The target was phosphoribosyl-ATP pyrophosphohydrolase, an enzyme of histidine biosynthesis.

Target sequence: MQDPKSLTSVALFHQTFKHPVLPEPTIPSETRCNLRVSLLAEELKELEEAIENKDIVEIADALCDLQYVLSGAILEFGLGEKFKTLFDEVQRSNMSKACKTEEEAKATVAHYEAKGTPCFYEKEGDLFLVFREGDHKTLKSINYSPADLKNILEK

The site lay mostly on helices, with some loop residues alongside. The starting binder, a 65-residue minibinder, had no reliably modelled position on the target.

Starting sequence: GPDEAAITRRIRRGQVEHYMTKVSRYMRKIIESGDNSEKARARLRKLIAKYAALLAELIELLAQQ

Computed backbone of the complex, before any changes:
Amino acid sequence: MQDPKSLTSVALFHQTFKHPVLPEPTIPSETRCNLRVSLLAEELKELEEAIENKDIVEIADALCDLQYVLSGAILEFGLGEKFKTLFDEVQRSNMSKACKTEEEAKATVAHYEAKGTPCFYEKEGDLFLVFREGDHKTLKSINYSPADLKNILEK
Amino acid sequence: GPDEAAITRRIRRGQVEHYMTKVSRYMRKIIESGDNSEKARARLRKLIAKYAALLAELIELLAQQ
């Protein structure tokens, strides 16, 4: 599948029609923030109604609009230049919940069992997931680390 | 930079135009398909109401020019 060029396309739209594109991370006025939240809320409401109507064309339209307005908010908060790096860091963190090797999975199981949590691991494609016994809640790898967005924003 | 009120008016005007297009597109869909269901009529009424509410808000913003 292929990703749309949503930030660059919406930046062109904002520049063309004199909507905000800020060069650096910024918290705009309360009025601007409230407007951005309201635009997102309206498109989310349209998606909800399209789902209720079971109309796939309306759903696709609402999802495109939601992505468009989200990109506009990213640009108005001055995050456009950094957003790929921010998102990739969030993705790295989310994926670090899974174990990359069987050795990592075994170490993760040993870690939880030493703390009194019985668990087991299973291979999922190229990764390994650790599950708590009983309810099969996915447990984080011992190599999990949270996203560090502050460092990215401070550069 | 641009006056904050002017930026808000431009964004809201675009939103109003977008919803006017949604109403028109949905009305054409119903007419061409012959869908006279209560569900289709209810959806059209909601889109018209949303457009009217957004237009009323834009009118208030324009009064501040």

All structures and binding effects here were computed, and only experiments could confirm them. Each variant was built from the parent, the best design up to that point, and replaced it only if predicted to bind better.

## Variant 1

The E4W+K46R variant was predicted to associate less readily than the parent. The mutations lay in the binder's first and second helices, respectively. Neither design docked convincingly, so contacts could not explain the difference.

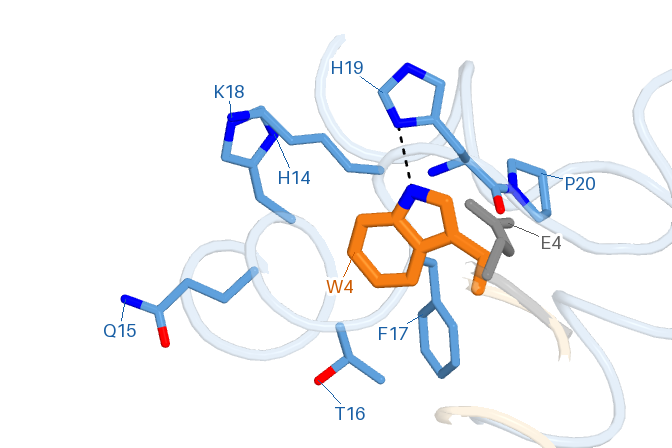
E4W near target residues His14 to Pro20, with the old binder laid onto the new pose, the old side chain gray, the new one orange and the target's residues blue. These views use one predicted model apiece and draw its polar contacts as dashes; a bond that most other predictions lack is treated as absent in the text.

## Variant 2

I11M+K22H+R25H gave a worse predicted binder. It changed a branched hydrophobic residue and two positive residues on the first helix, but placement remained too uncertain to suggest a cause.

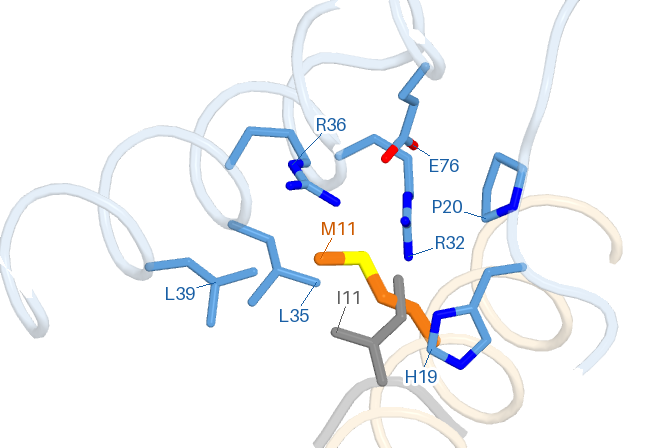
I11M with target His19, Pro20, Arg32 and Leu35.

## Variant 3

Built from the same parent, E4Y+K50Y was the weaker binder in the model. Tyrosine replaced a charged residue on each helix, again without a dependable pose to interpret.

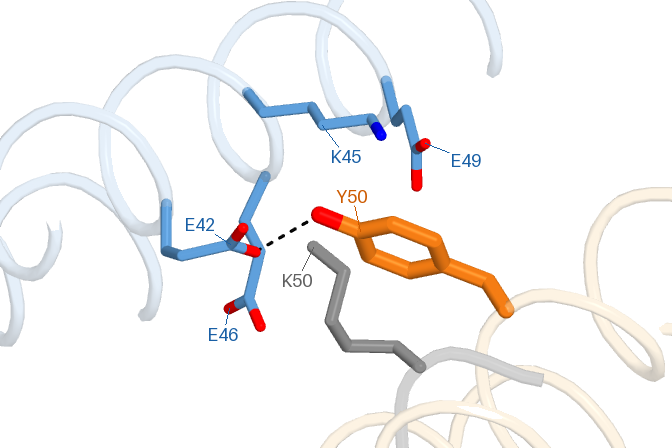
K50Y with target Glu42, Lys45, Glu46 and Glu49.

## Variant 4

Engineered into the parent, Y19L tightened predicted binding. A credible pose emerged, with the binder's Leu19, on the first helix, packed against target Glu46. Leucine may have fitted against the glutamate's carbon stem more easily than the larger tyrosine. This variant became the parent.

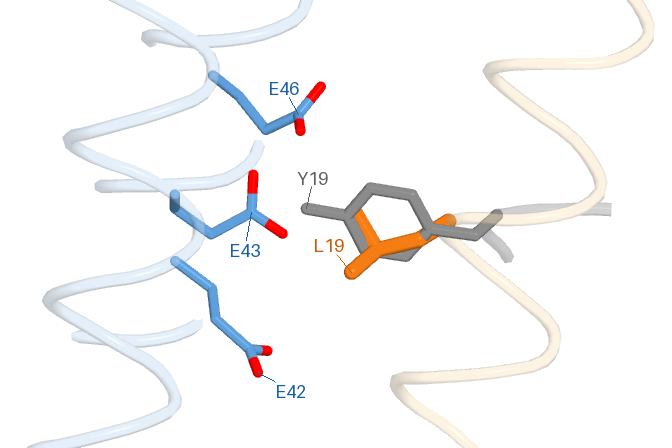
Y19L with target Glu42, Glu43 and Glu46.

## Variant 5

Once R12M was introduced, the computed interaction weakened. The binder's Arg12 had rested against target Leu35 and formed a salt bridge with Glu42; with methionine, the pose became uncertain. Arginine offers both a greasy stem and a charged tip, and methionine probably could replace only the stem.

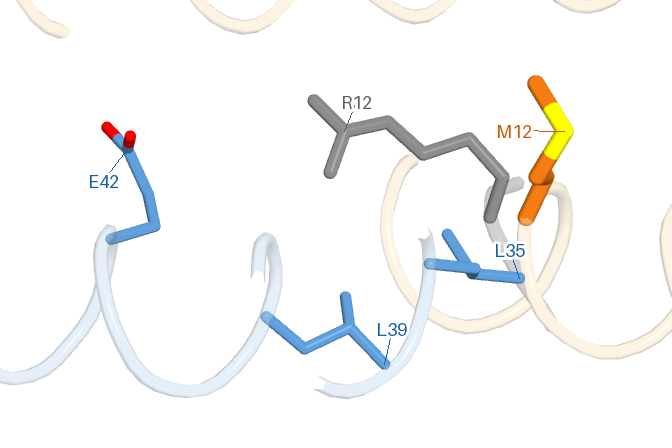
R12M with target Leu35, Leu39 and Glu42.

## Variant 6

E4D+Q15H left the binder's predicted hold tighter. Like the glutamate before it, Asp4 hydrogen-bonded to target Ser29 and paired with Arg32, but it added a backbone hydrogen bond to Arg32. His15 kept glutamine's packing on target Leu39 and hydrogen bonds to Glu42 and Glu43, while its ring also lay against Glu43. The binder's Lys22 gained contact with target Asp61. Either mutation could have supplied the benefit, and both were carried forward.

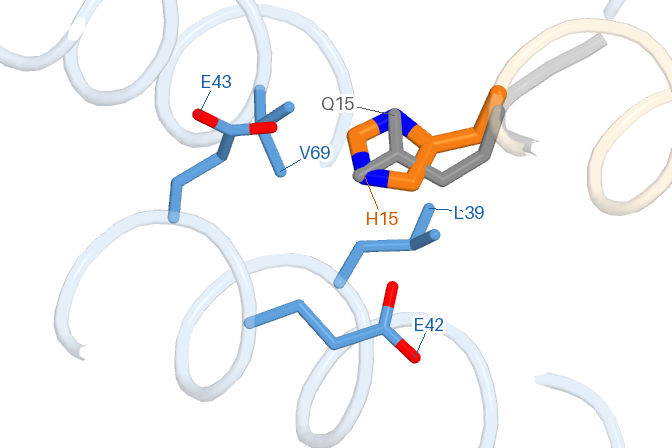
Q15H with target Leu39, Glu42, Glu43 and Val69.

## Variant 7

The T8W+R12L variant was modelled as associating far less readily than the parent. The binder's Thr8 had hydrogen-bonded to target Arg32, and Arg12 had bridged to Glu42. With hydrophobic residues at both positions, no trustworthy pose remained. Removing Arg12 had already been costly alone, and tryptophan's bulk may have added to the damage.

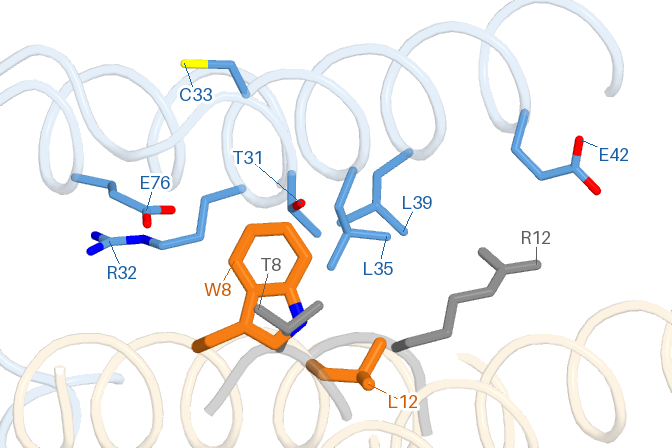
T8W+R12L with target Thr31, Arg32, Leu35 and Glu42.

## Variant 8

T8K+K22I+Y26S produced a much worse binder by prediction. In the parent, Thr8 bonded to target Arg32, Lys22 formed salt bridges with Glu43 and Asp65, and Tyr26 leaned on Glu58 while hydrogen-bonding to Asp61. The variant could not be placed reliably. A lysine near target Arg32 might be repelled, but the three changes could not be separated.

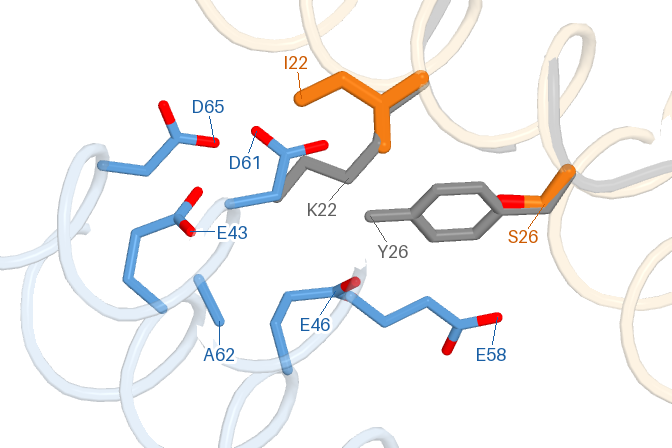
K22I+Y26S, laid onto the earlier design's pose, with target Glu43, Glu58, Asp61 and Asp65.

## Variant 9

G14D+E17I was computed to be a stronger binder than its parent. The binder's Gly14 had made no lasting contact, whereas Asp14 packed against target His19 and hydrogen-bonded to it. Binder position 17 stayed clear of the target before and after. The new contact was a plausible, though not isolated, source of the gain, and both mutations were kept.

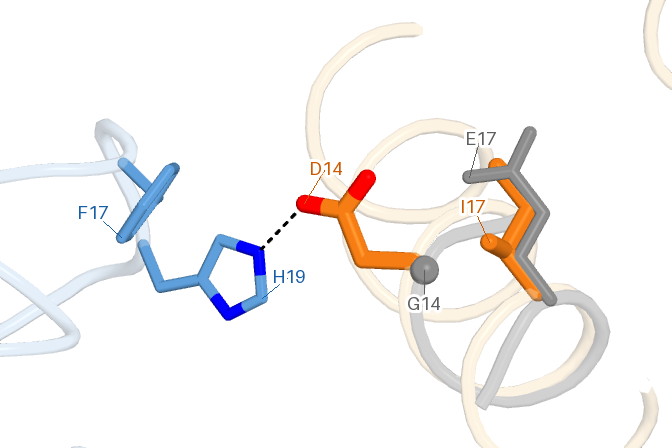
G14D+E17I with target Phe17 and His19.

## Variant 10

Added to the parent, A6E+D35N roughly preserved predicted binding. Neither binder position, one on the first helix and one in a loop, engaged the target steadily in either design. The parent was retained.

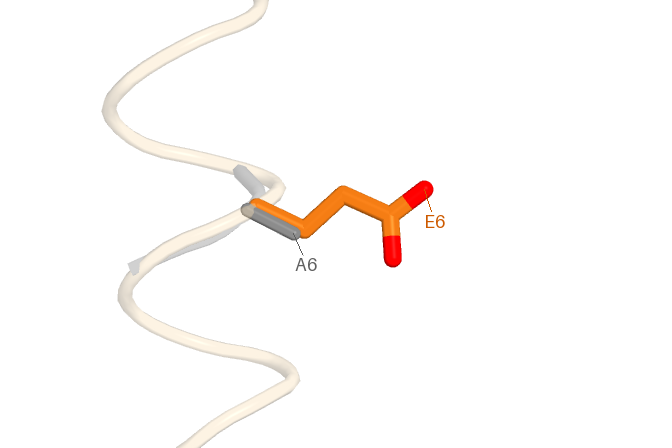
A6E, with no target residue close enough to be drawn.

## Variant 11

With D4F+R10G in place, the modelled interaction weakened sharply. The binder's Asp4 had held target Ser29 and Arg32, while Arg10 had lain against Lys18 and His19 and hydrogen-bonded to the Lys18 backbone. The pose was no longer dependable. Neither new residue could supply those polar side-chain contacts, and glycine may also have destabilized the helix.

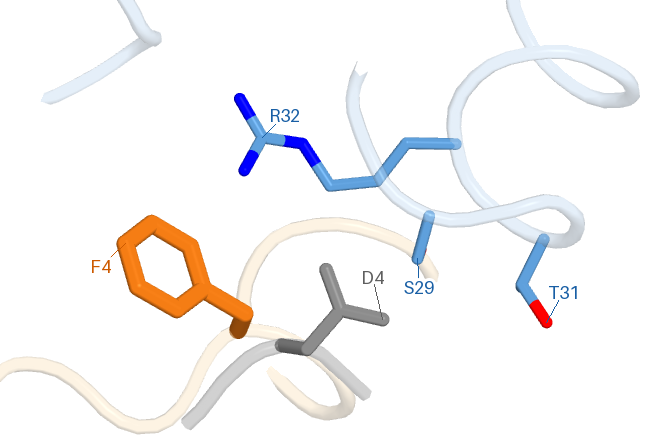
D4F with target Ser29, Thr31 and Arg32.

## Variant 12

V23A+K46R+I48R made the expected hold on the target tighter. None of the new residues made steady contact, and of the old ones only Lys46 had grazed the target, at Glu49 and Glu52. Elsewhere, a hydrogen bond to target Glu43 passed from the binder's His15 to His18, which stopped packing on Asp65. These shifts did not clearly explain the gain, although extra positive charge might suit so acidic a surface. All three mutations passed into the new parent.

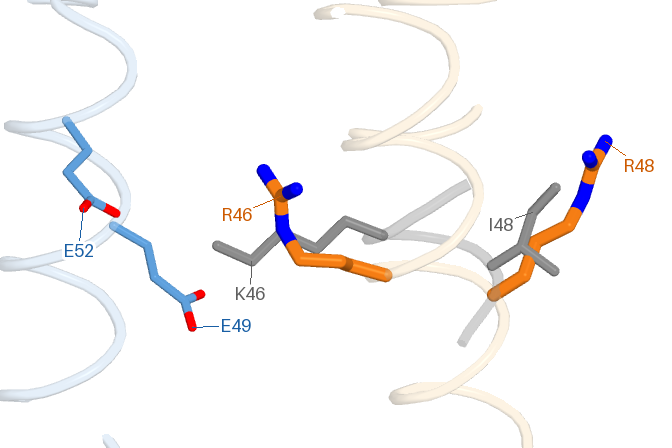
K46R+I48R with target Glu49 and Glu52.

## Variant 13

The R10Q+D14I variant was expected to associate less readily than the parent. Gln10 hydrogen-bonded to the backbone of target Phe17 but lost arginine's contacts with Lys18 and His19. Ile14 only brushed target Phe13, Phe17 and His19, giving up aspartate's hydrogen bond, and the binder's Ile11 no longer packed on target Arg32. A looser grip on the His19 loop was the likely cost.

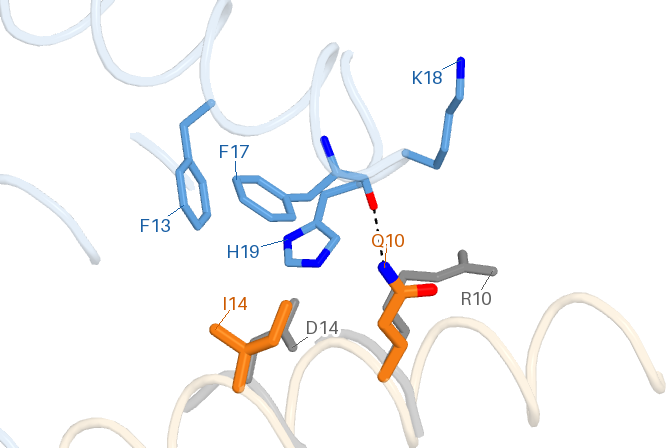
R10Q+D14I with target Phe13, Phe17, Lys18 and His19.

## Variant 14

H15E+R43Q yielded a far worse predicted binder. Glu15 still touched target Leu39, but it put a negative charge beside Glu42 and Glu43, where histidine had made favorable contacts. On the binder's second helix, Gln43 lost arginine's salt bridge to target Glu58 and scarcely reached Asn53. The binder's His18 also lost its bond to target Glu43. Repulsion and lost attraction probably both contributed.

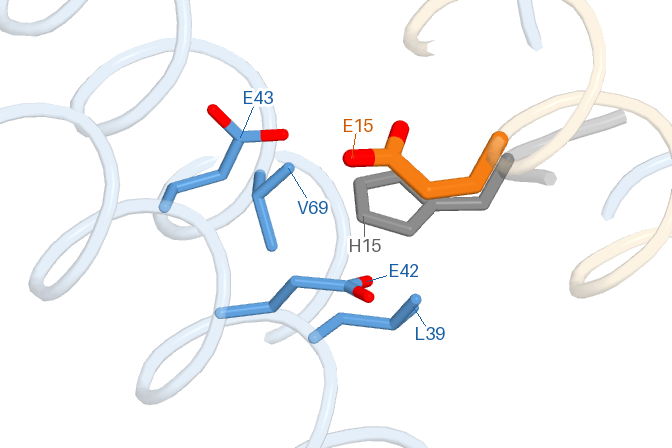
H15E with target Leu39, Glu42, Glu43 and Val69.

## Variant 15

Against the parent, D4L+I11L+R43Q was much the weaker binder in the calculations, and it found no convincing pose. It removed the charges that paired with target Arg32 and Glu58. It also reshaped the binder's Ile11, which had nestled among target His19, Pro20, Arg32 and Leu35. Whether leucine alone would be tolerated there remained unknown.

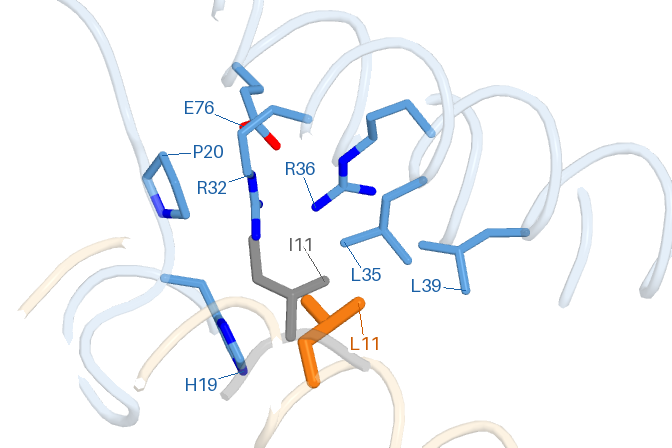
I11L with target His19, Pro20, Arg32 and Leu35.

## Variant 16

Introduced together, I11S+K29P greatly loosened predicted binding. Ser11 hydrogen-bonded to target Arg32 but gave up isoleucine's broad packing. Pro29 lost lysine's salt bridges to target Asp55 and Glu58, and proline can disrupt a helix. The binder's Asp4 also let go of target Arg32. New packing by the binder's Thr8 on target Thr31 and Leu35 apparently could not compensate.

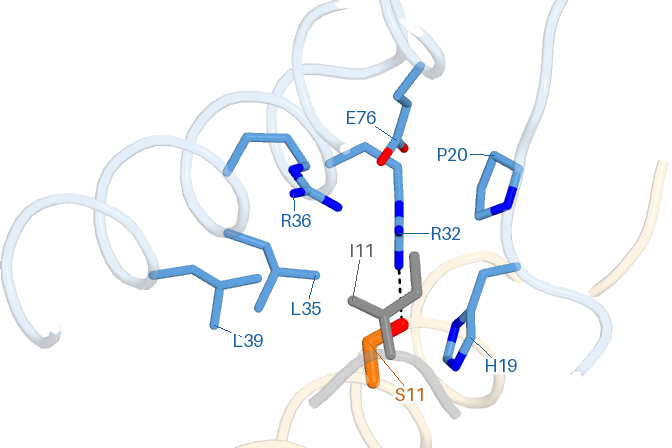
I11S with target His19, Pro20, Arg32 and Leu35.

## Variant 17

After K22N was introduced, the predicted interaction weakened. The binder's Lys22 had formed salt bridges with target Glu43 and Asp65, whereas the shorter, neutral asparagine made only glancing contact with Asp61 and Asp65. This single mutation suggested that the acidic cluster favored a long, positive side chain.

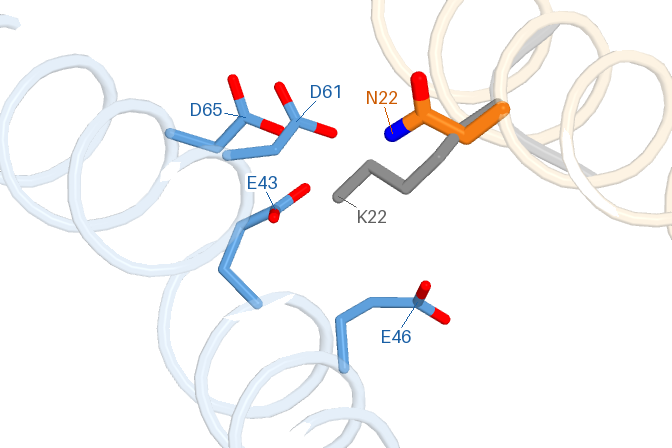
K22N with target Glu43, Glu46, Asp61 and Asp65.

## Variant 18

D4S+R43D left the computed hold looser. Ser4 kept the backbone hydrogen bond to target Arg32 but lost the salt bridge and the bond to Ser29. Asp43 hardly met target Asn53 and could not pair with Glu58. The binder's first residues gained contacts, but its Ile7 lost packing and Tyr26 lost its bond to target Asp61. The two missing salt bridges were a plausible cause.

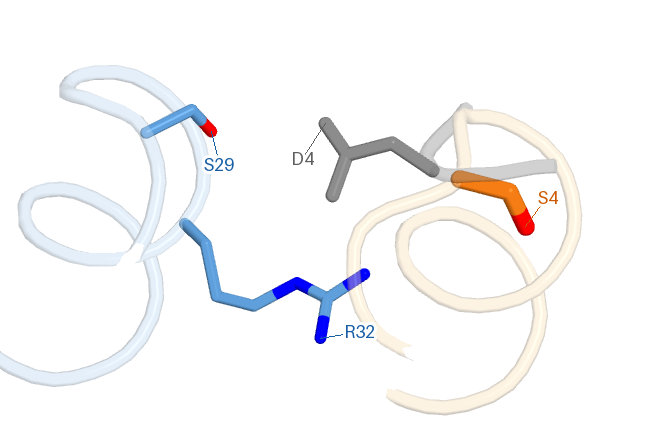
D4S with target Ser29 and Arg32.

## What the predictions favored

The best design was variant 12, carrying E4D+G14D+Q15H+E17I+Y19L+V23A+K46R+I48R. It had a confidently modelled interface and was predicted to bind far better than the start.

Final sequence: GPDDAAITRRIRRDHVIHLMTKASRYMRKIIESGDNSEKARARLRRLRAKYAALLAELIELLAQQ

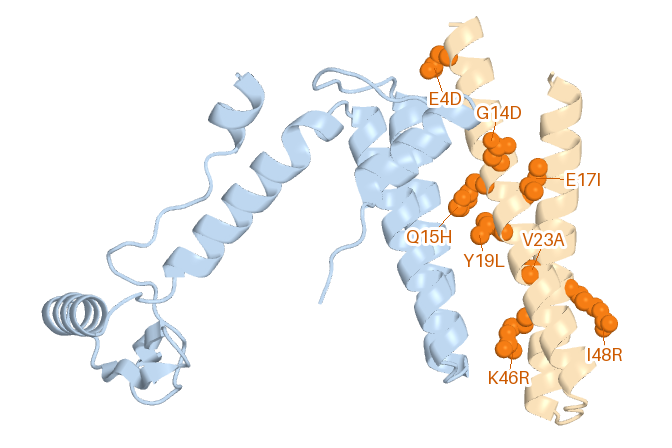
The final complex, with the target pale blue, the binder pale orange and side chains that differ from the start as orange spheres.

The binder's first helix carried most of the interface. Near its start, the predictions favored an acid at position 4 for target Arg32, a small polar residue at 8, and hydrophobic Ile7 and Ile11 against target Pro20 and Arg32. The binder's Arg10 and Asp14 held the target's His19 loop. Farther along, the predictions favored a neutral hydrogen-bonding residue such as histidine at 15, leucine over tyrosine at 19, and Tyr26 against target Glu58 and Asp61.

Above all, the target's acidic surface favored long, positive side chains. The binder's Arg12 met target Glu42, Lys22 met Glu43 and Asp65, Arg25 met Asp61, Lys29 and Arg43 met Glu58, and Lys50 met Glu46 and Glu49. Single mutations supported positions 12, 19 and 22; the rest depended on combined mutations or modelled contacts alone. The predictions argued against removing these salt bridges, placing an acid beside target Glu42 and Glu43, shrinking the binder's Ile11, or putting glycine or proline in the contact helix.